# A minibinder against a phage tail fibre domain

The surface covered by this 70-residue minibinder included two target strands with their neighbouring loops, and a helix near the C-terminus that mixed hydrophobic and charged side chains. The target was the phage tail fibre protein N-terminal domain-containing protein of *Hartmannibacter diazotrophicus*. All structures and binding effects were model predictions, and experiments might show otherwise.

Target sequence: MTAAALQMTITTAGLAAVIAAQGDGLQATITEIAVGKGIASAGGFVGYEPAETATALVSETARVPLISGQVLADEGFRVQAQVPATEDVYTIREIGVFLSDGTLLAVWSDPTRLVAATSPLADINFAVDLHLEALPLDALAITVLEPDIPDLTAVLAELLAAATRNHIANIDLDQRCRAAGI

Starting binder: DRKEYLPAYYTLKVDPDMTKEELEEKKKEFKELAEAIIKLFEEDGIPVEVEIEVVKSKKGGYYFILHVFQ

This is the structural model for those sequences.
């Protein structure tokens, strides 16, 4: 299994903010991830091709702190977020990464894909990659809030990547509880 | 062939002190979630596969995890 994070489009405003911070001897800090429904269309919502000139999501529904962040070997950042369970059920078709000054640093959407749908039962966890070819590595910082929920992003994504090969054999929740001793 | 694993997954905390009856109810609810997610993606024209995992929490108890693959 290849558990690949979503590849973000870096915005011109975000790049400018990082460069300005670098010039002042400061760092631009990633503090929040937002999700949204995408573009309203007949019969619902659709994803889109992000523009580098974007300054906001089209239909933002929630903004959350980061639950993890890590430097990637290929000079990127992987950041992760959790959208809590909610009775306000909608589909997530766009993601934004925000700096502490409120600037949209990066945006993801795709006309052919859906990230997830919210649920009143379970939280949604996801990761996005910020590719640093366009960003000075030493001018970025990440602020992570320590949630009550375990950090599932680095270890479990890798384990689940290895484990997804035969969903019929692996869908039985009772079997999984027994394997875990419960 | 070119299906990619989306990095989004669902988590549900299962308390370490949960009774057998409470655990069975959580299992039922999580299975129903998995079925609802498959249906919702299919209604959007996106066939998906799912996988469920149970992992220990660092703070005690367990998490039920639902992975969704496009």
């Amino acid at each position: 299994m290849t558990a690949a994070a979503l590849q973000m489009t870096i915005t011109t405003a975000g790049l400018a903010a990082v460069i300005a911070a670098q010039g002042d001897g400061l760092q631009a800090t990633i503090t929040e991830i937002a999700v949204g429904k995408g573009i309203a269309s007949a019969g619902g919502f659709v994803g889109y091709e992000p523009a580098e000139t974007a300054t906001a999501l089209v239909s933002e529904t929630a903004r959350v702190p980061l639950i993890s962040g890590q430097v990637l070997a290929d000079e990127g950042f992987r950041v992760q977020a959790q959208v809590p369970a909610t009775e306000d059920v909608y589909t997530i078709r766009e993601i934004g990464v925000f700096l502490s000054d409120g600037t949209l640093l990066a945006v993801w959407s795709d006309p052919t894909r859906l990230v997830a749908a919210t649920s009143p039962l379970a939280d949604i966890n996801f990761a996005v990659d910020l590719h640093l070819e366009a960003l000075p590595l030493d001018a970025l910082a990440i602020t992570v809030l320590e949630p009550d929920i375990p950090d599932l992003t680095a270890v479990l994504a890798e384990l689940l990547a290895a484990a997804t090969r035969n969903h019929i054999a692996n869908i039985d929740l009772d079997q999984r509880c027994r394997a875990a001793g419960i | 062939d070119r299906k990619e694993y989306l990095p989004a997954y669902y988590t549900l905390k299962v308390d370490p002190d949960m009774t057998k009856e409470e655990l069975e109810e959580k299992k039922k609810e999580f299975k129903e979630l998995a079925e609802a997610i498959i249906k919702l993606f299919e209604e959007d024209g996106i066939p998906v596969e799912v996988e469920i995992e149970v992992v220990k929490s660092k703070k005690g108890g367990y998490y039920f995890i639902l992975h969704v693959f496009q």

The binder's first strand paired with target D123 and N125. Its helix lay against target L114, L121 and L173, while its second and third strands reached the C-terminal helix around target C177.

## 1. Mutant P7I+Y10R

P7I+Y10R lowered the binder's predicted affinity. In the first strand, Y10 had rested against target A122 and I124 and hydrogen-bonded to the backbone of target A117. Arginine instead formed a salt bridge with target D123, while loop residue 7 exchanged target A4, A5 and A127 for V115. The binder shifted, and its Y9 lost backbone pairing with target N125, a loss the new charge pair apparently could not offset.

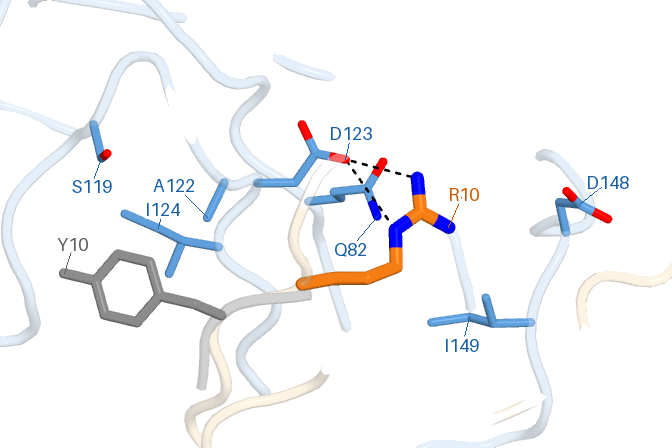
Y10R near target A122, D123 and I124, with the old side chain gray, the new one orange and target residues blue. Only one of the repeated predictions is pictured each time, with dashes for its possible hydrogen bonds; only those that persist from model to model count as bonds in the text.

## 2. Mutant E53D+V55T

The E53D+V55T mutant showed essentially unchanged binding in the model. Neither second-strand residue had made a stable target contact. Afterwards D53 formed a salt bridge with target R176, while T55 remained unengaged. The added charge pair brought no evident benefit, and the starting design was kept.

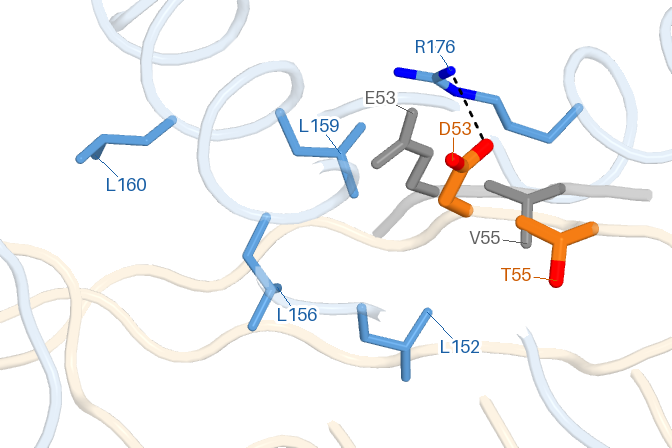
E53D+V55T, shown with target L152, L156, L159, L160 and R176.

## 3. Mutant F41A+Y63E

In this binder, F41A+Y63E sharply reduced predicted binding. F41, on the helix, had covered target L114 and A116, whereas alanine only grazed L114. In the third strand, Y63 had lain against target I149 and P150, and glutamate kept only P150. Both mutations removed an aromatic ring from a hydrophobic patch, so either could have been responsible.

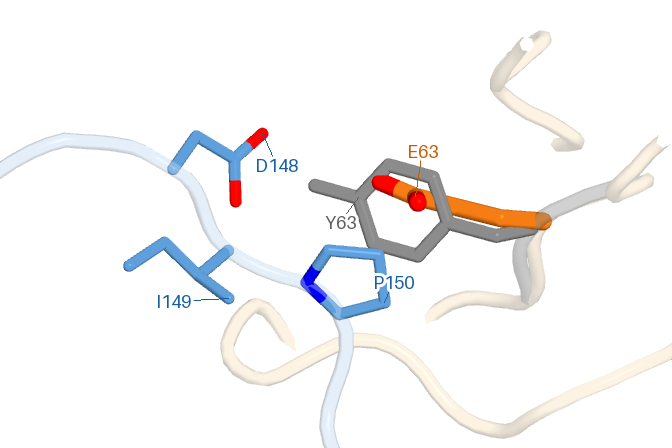
Y63E beside target D148, I149 and P150.

## 4. Mutant I37M+F41M

Binding after I37M+F41M was predicted to be weaker. On the binder helix, M37 settled against target A117, which isoleucine had scarcely reached, but M41 held target L114 without A116. A flexible methionine may have been a poor substitute for the broad, rigid face of phenylalanine.

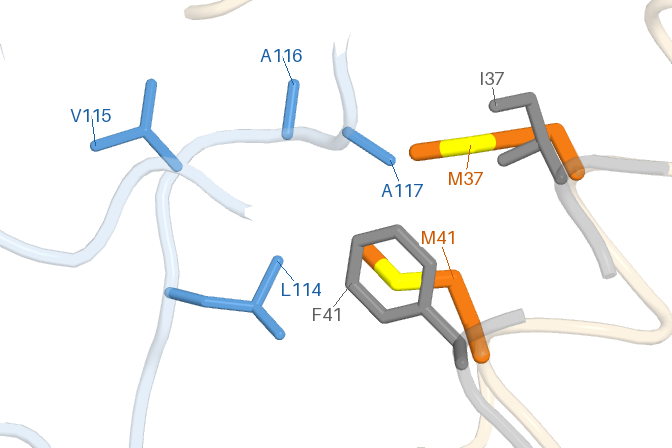
I37M+F41M beside target L114, V115, A116 and A117.

## 5. Mutant F41I+E53V

The effect of F41I+E53V was a drop in computed affinity. V53 gave the second strand new contacts with target E158 and L159, but I41 kept only target L114, and nearby binder I46 lost target R113. Hydrophobicity alone seemed insufficient at position 41, although the two mutations were not tested separately.

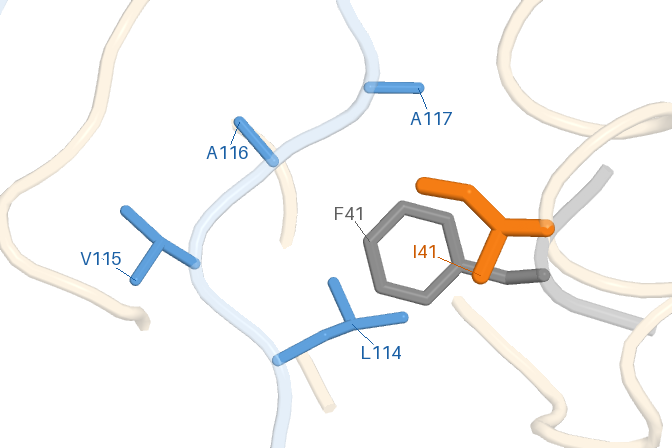
F41I beside target L114, V115, A116 and A117.

## 6. Mutant P7F+Y63V

The P7F+Y63V mutant showed about the same predicted binding as the starting design, which remained the best design so far. The large F7 ring gave up target A5 but added A3, L156 and L160. The smaller V63 kept target I149 and lost P150. A gain at one site may have cancelled a loss at the other.

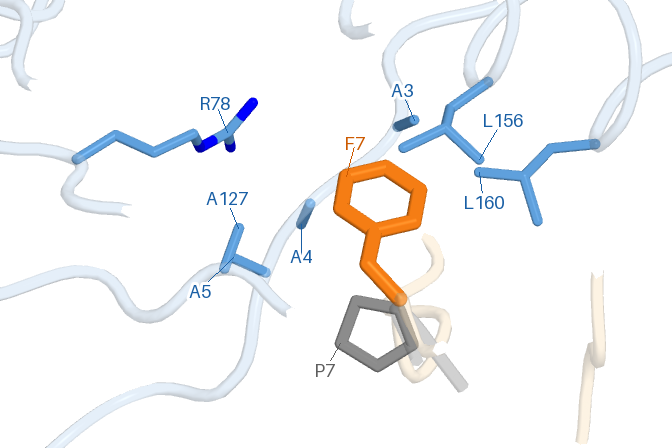
P7F among target A3, A4, A127, L156 and L160.

## 7. Mutant V54Y+Q70W

In this binder, V54Y+Q70W reduced modelled binding. V54, in the second strand, had nestled against target R176, C177 and A180. Tyrosine made no lasting contact there, perhaps because it was too bulky. At the binder's C-terminus, W70 leaned on target R113 but lost the hydrogen bond from Q70 to the backbone of target L114.

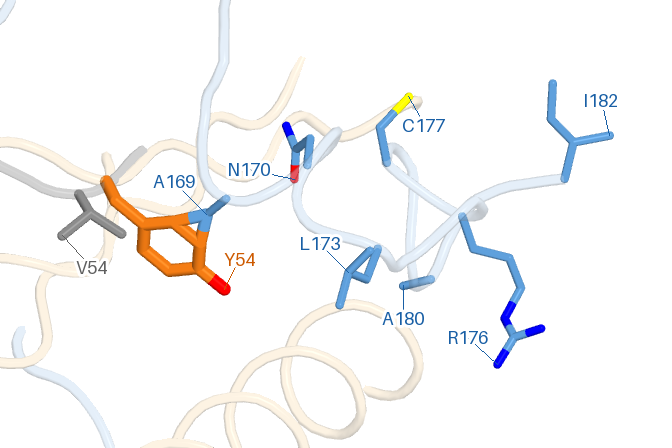
V54Y near target L173, R176, C177 and A180.

## 8. Mutant T11H+F41V

Predicted binding after T11H+F41V was much weaker. In the first strand, H11 preserved threonine's hydrogen bonds with target D123 and N125 and added one to Q82. V41, however, hardly reached target L114, and binder E29 and L33 lost target L121. Loosening of the binder helix was the likelier cause.

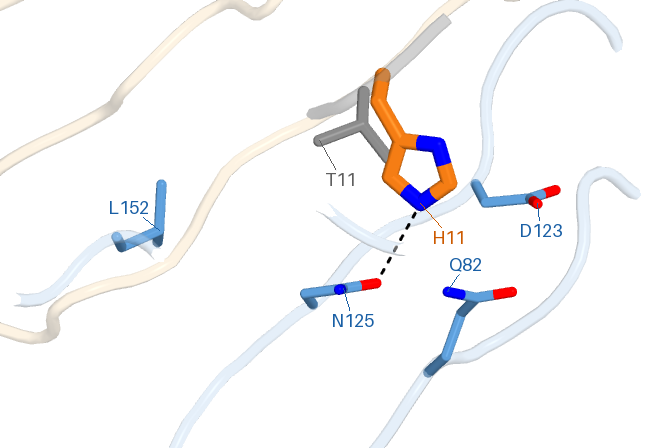
T11H beside target Q82, D123, N125 and L152.

## 9. Mutant F69H+Q70M

F69H+Q70M lowered the expected affinity. In the third strand, H69 met target L159, where F69 had had no regular partner. Methionine lacked the amide with which Q70 had bonded to the backbone of target L114, and found no replacement contact. As in mutant 7, losing that bond may have contributed.

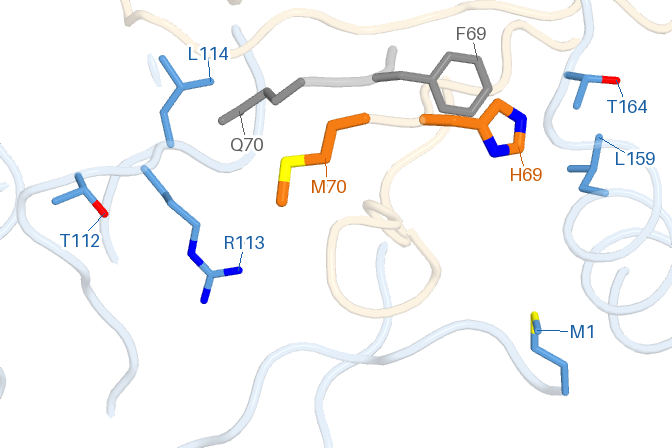
F69H+Q70M, shown with target R113, L114 and L159.

## 10. Mutant Y10Q+K56R

The Y10Q+K56R mutant showed reduced binding in the prediction. Q10 retained the hydrogen bond to the backbone of target A117 but lost the ring's packing against target A122 and I124. Second-strand residue 56, previously free, only brushed target P150 as arginine. This suggested that the ring of Y10 supplied something a hydrogen bond alone could not.

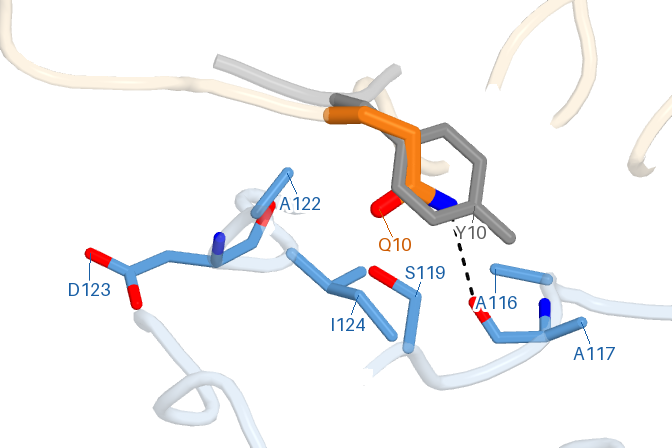
Y10Q beside target A117, A122 and I124.

## 11. Mutant Y63R+F64Y

In this binder, Y63R+F64Y greatly reduced computed binding. R63 traded target I149 for a salt bridge with D148. Its third-strand neighbour F64 had sat against target L173 and C177, but Y64 engaged neither, and the binder shifted. Burying a hydroxyl without a partner is costly, which might explain why tyrosine left that hydrophobic site.

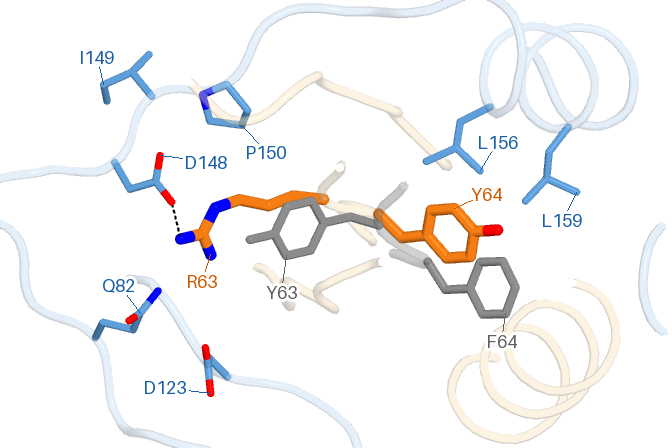
Y63R+F64Y, shown with target D148, I149, P150, L156 and L159.

## 12. Mutant S57D+H67F

Binding after S57D+H67F was predicted to improve, and this mutant became the best design so far. In the third strand, H67 had made no persistent contact, whereas F67 lay against V155, L156 and L159 on the hydrophobic face of a target helix. Binder L6 also gained backbone pairing with target A4. Second-strand residue 57 had no stable partner before or after, so the nonpolar ring was the more plausible cause, though it was not isolated. Both mutations were carried forward.

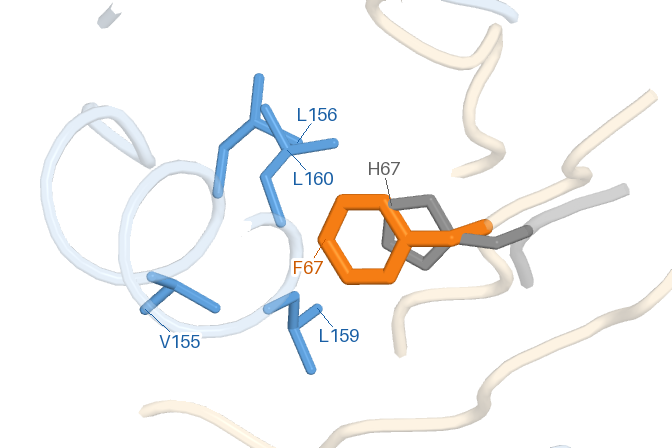
H67F beside target V155, L156, L159 and L160.

## 13. Mutant I46Q+Y63W

I46Q+Y63W left predicted affinity about level with the best design so far, and was not retained. Loop residue I46 had made nonpolar contacts with target R113 and L114. Glutamine kept the first and hydrogen-bonded to the backbone of target T112 and L114. W63 spanned target D148, I149 and P150, where Y63 by now touched only P150. Lost hydrogen bonds from binder L6 and Q70 may have offset these gains.

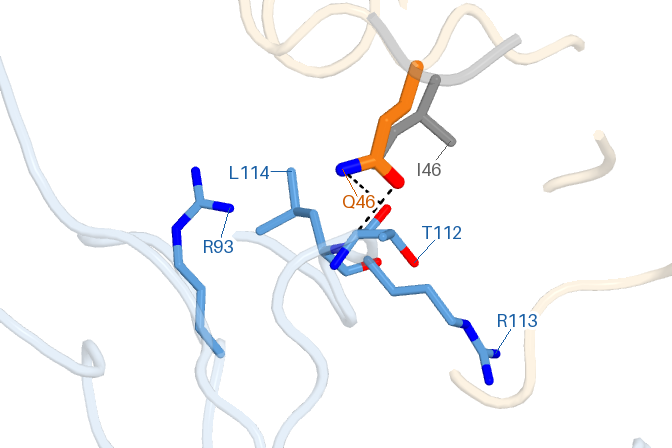
I46Q beside target R93, T112, R113 and L114.

## 14. Mutant L6K+V54I

The L6K+V54I mutant showed weaker modelled binding. I54 kept all of valine's partners. In the binder's N-terminal loop, however, L6 had paired with the backbone of target A4 and touched target L156, and lysine did neither. Binder P7 and F67 also lost target L156, suggesting that the charged side chain had unsettled a hydrophobic cluster.

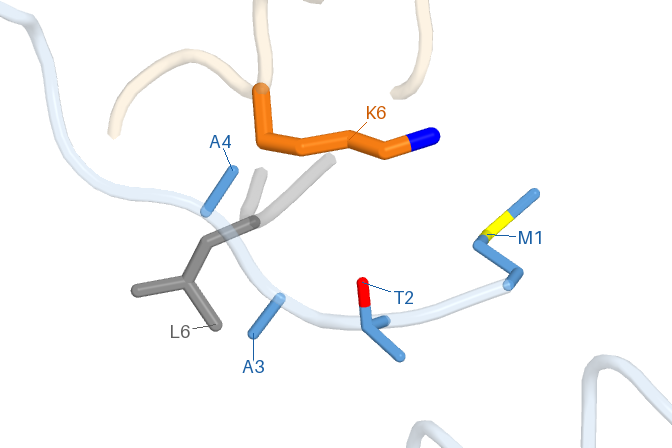
L6K near target M1, T2, A3 and A4, with the old binder laid onto the new pose.

## 15. Mutant D44N+Y63W

In this binder, D44N+Y63W boosted predicted binding, and both mutations joined the best design so far. On the helix, N44 replaced aspartate's salt bridge to target R93 with a hydrogen bond and also touched target L114. W63 again extended its broad ring from target P150 over I149 and D148, and binder K13 gained a salt bridge with target D148. Because Y63W had brought no net gain alongside I46Q, the outcome seemed to depend on the accompanying mutation.

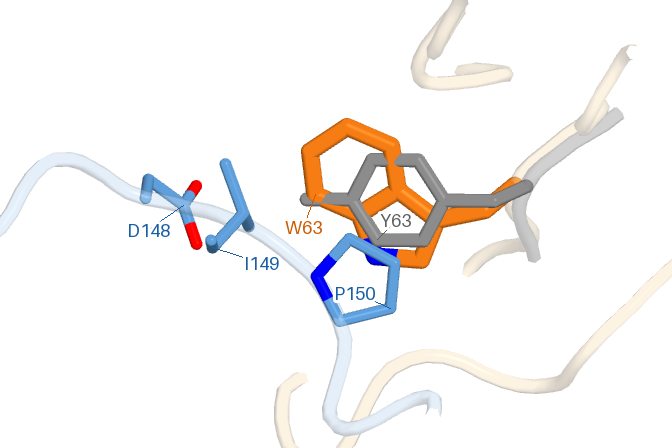
Y63W beside target D148, I149 and P150.

## 16. Mutant L12I+F41Y

Computed binding after L12I+F41Y was reduced. First-strand residue 12 kept target L121 and added A122, while Y41 kept target L114 and hydrogen-bonded to the backbone of V115. These local gains did not explain the decline. Losses elsewhere, including the contact of binder P7 with target L156, may have mattered more.

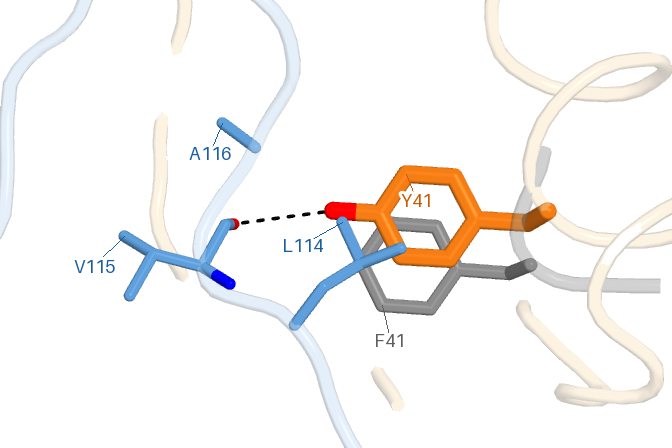
F41Y beside target L114, V115 and A116.

## 17. Mutant I46A+E51P

I46A+E51P kept the expected affinity roughly unchanged, and neither mutation was adopted. A46 no longer reached target R113 or L114. In the second strand, P51 retained target L159 and exchanged A169 for I168. Binder F41 regained target A116, which may have helped compensate for the shortened loop residue.

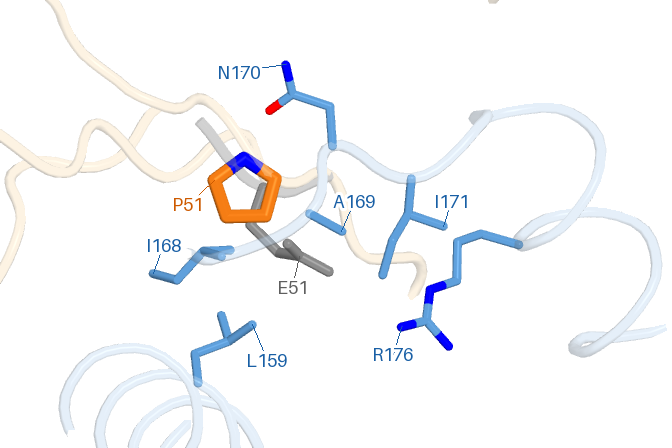
E51P near target L159, I168, A169 and I171.

## The resulting design

The best design overall was mutant 15, which carried D44N+S57D+Y63W+H67F. It was predicted to bind far better than the starting design, and its interface was modelled with confidence.

Final binder: DRKEYLPAYYTLKVDPDMTKEELEEKKKEFKELAEAIIKLFEENGIPVEVEIEVVKDKKGGYWFILFVFQ

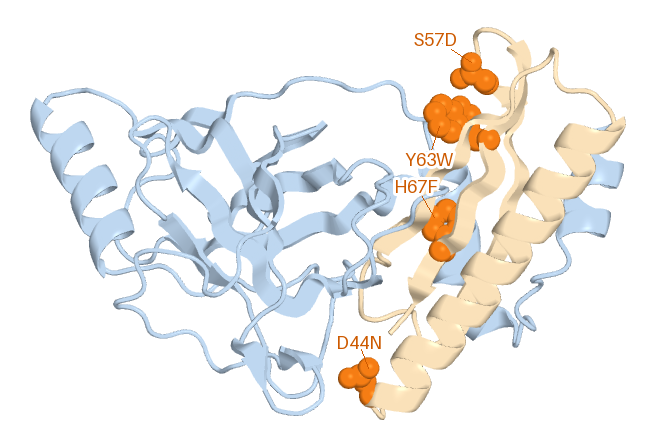
The whole final complex, with the target pale blue, the binder pale orange and side chains that differ from the start as orange spheres.

## What this target wanted from a binder

The predictions favored a binder that paired its Y9 and T11 backbone with target N125 and D123 and placed aromatic rings on several hydrophobic patches. Binder Y10 covered target A122 and I124, F41 met target L114, W63 covered target I149 and P150, F64 met target L173 and C177, and F67 lay on target V155, L156 and L159. Around these, the preferred designs had a nonpolar residue at 6, a compact one at 54, and amides at 44 and 70 that bonded to target R93 and the L114 backbone. Binder position 46 appeared more tolerant.

Because mutations came in pairs, lessons about single positions remained inferences. Every mutant that replaced binder F41, Y10 or Q70 was predicted to bind less well, most severely when F41 shrank to alanine or valine. The models also disfavored mutants with tyrosine at 54 or 64, or lysine at 6. Overall, they favored preserving close hydrophobic packing and backbone pairing over gaining a salt bridge at their expense.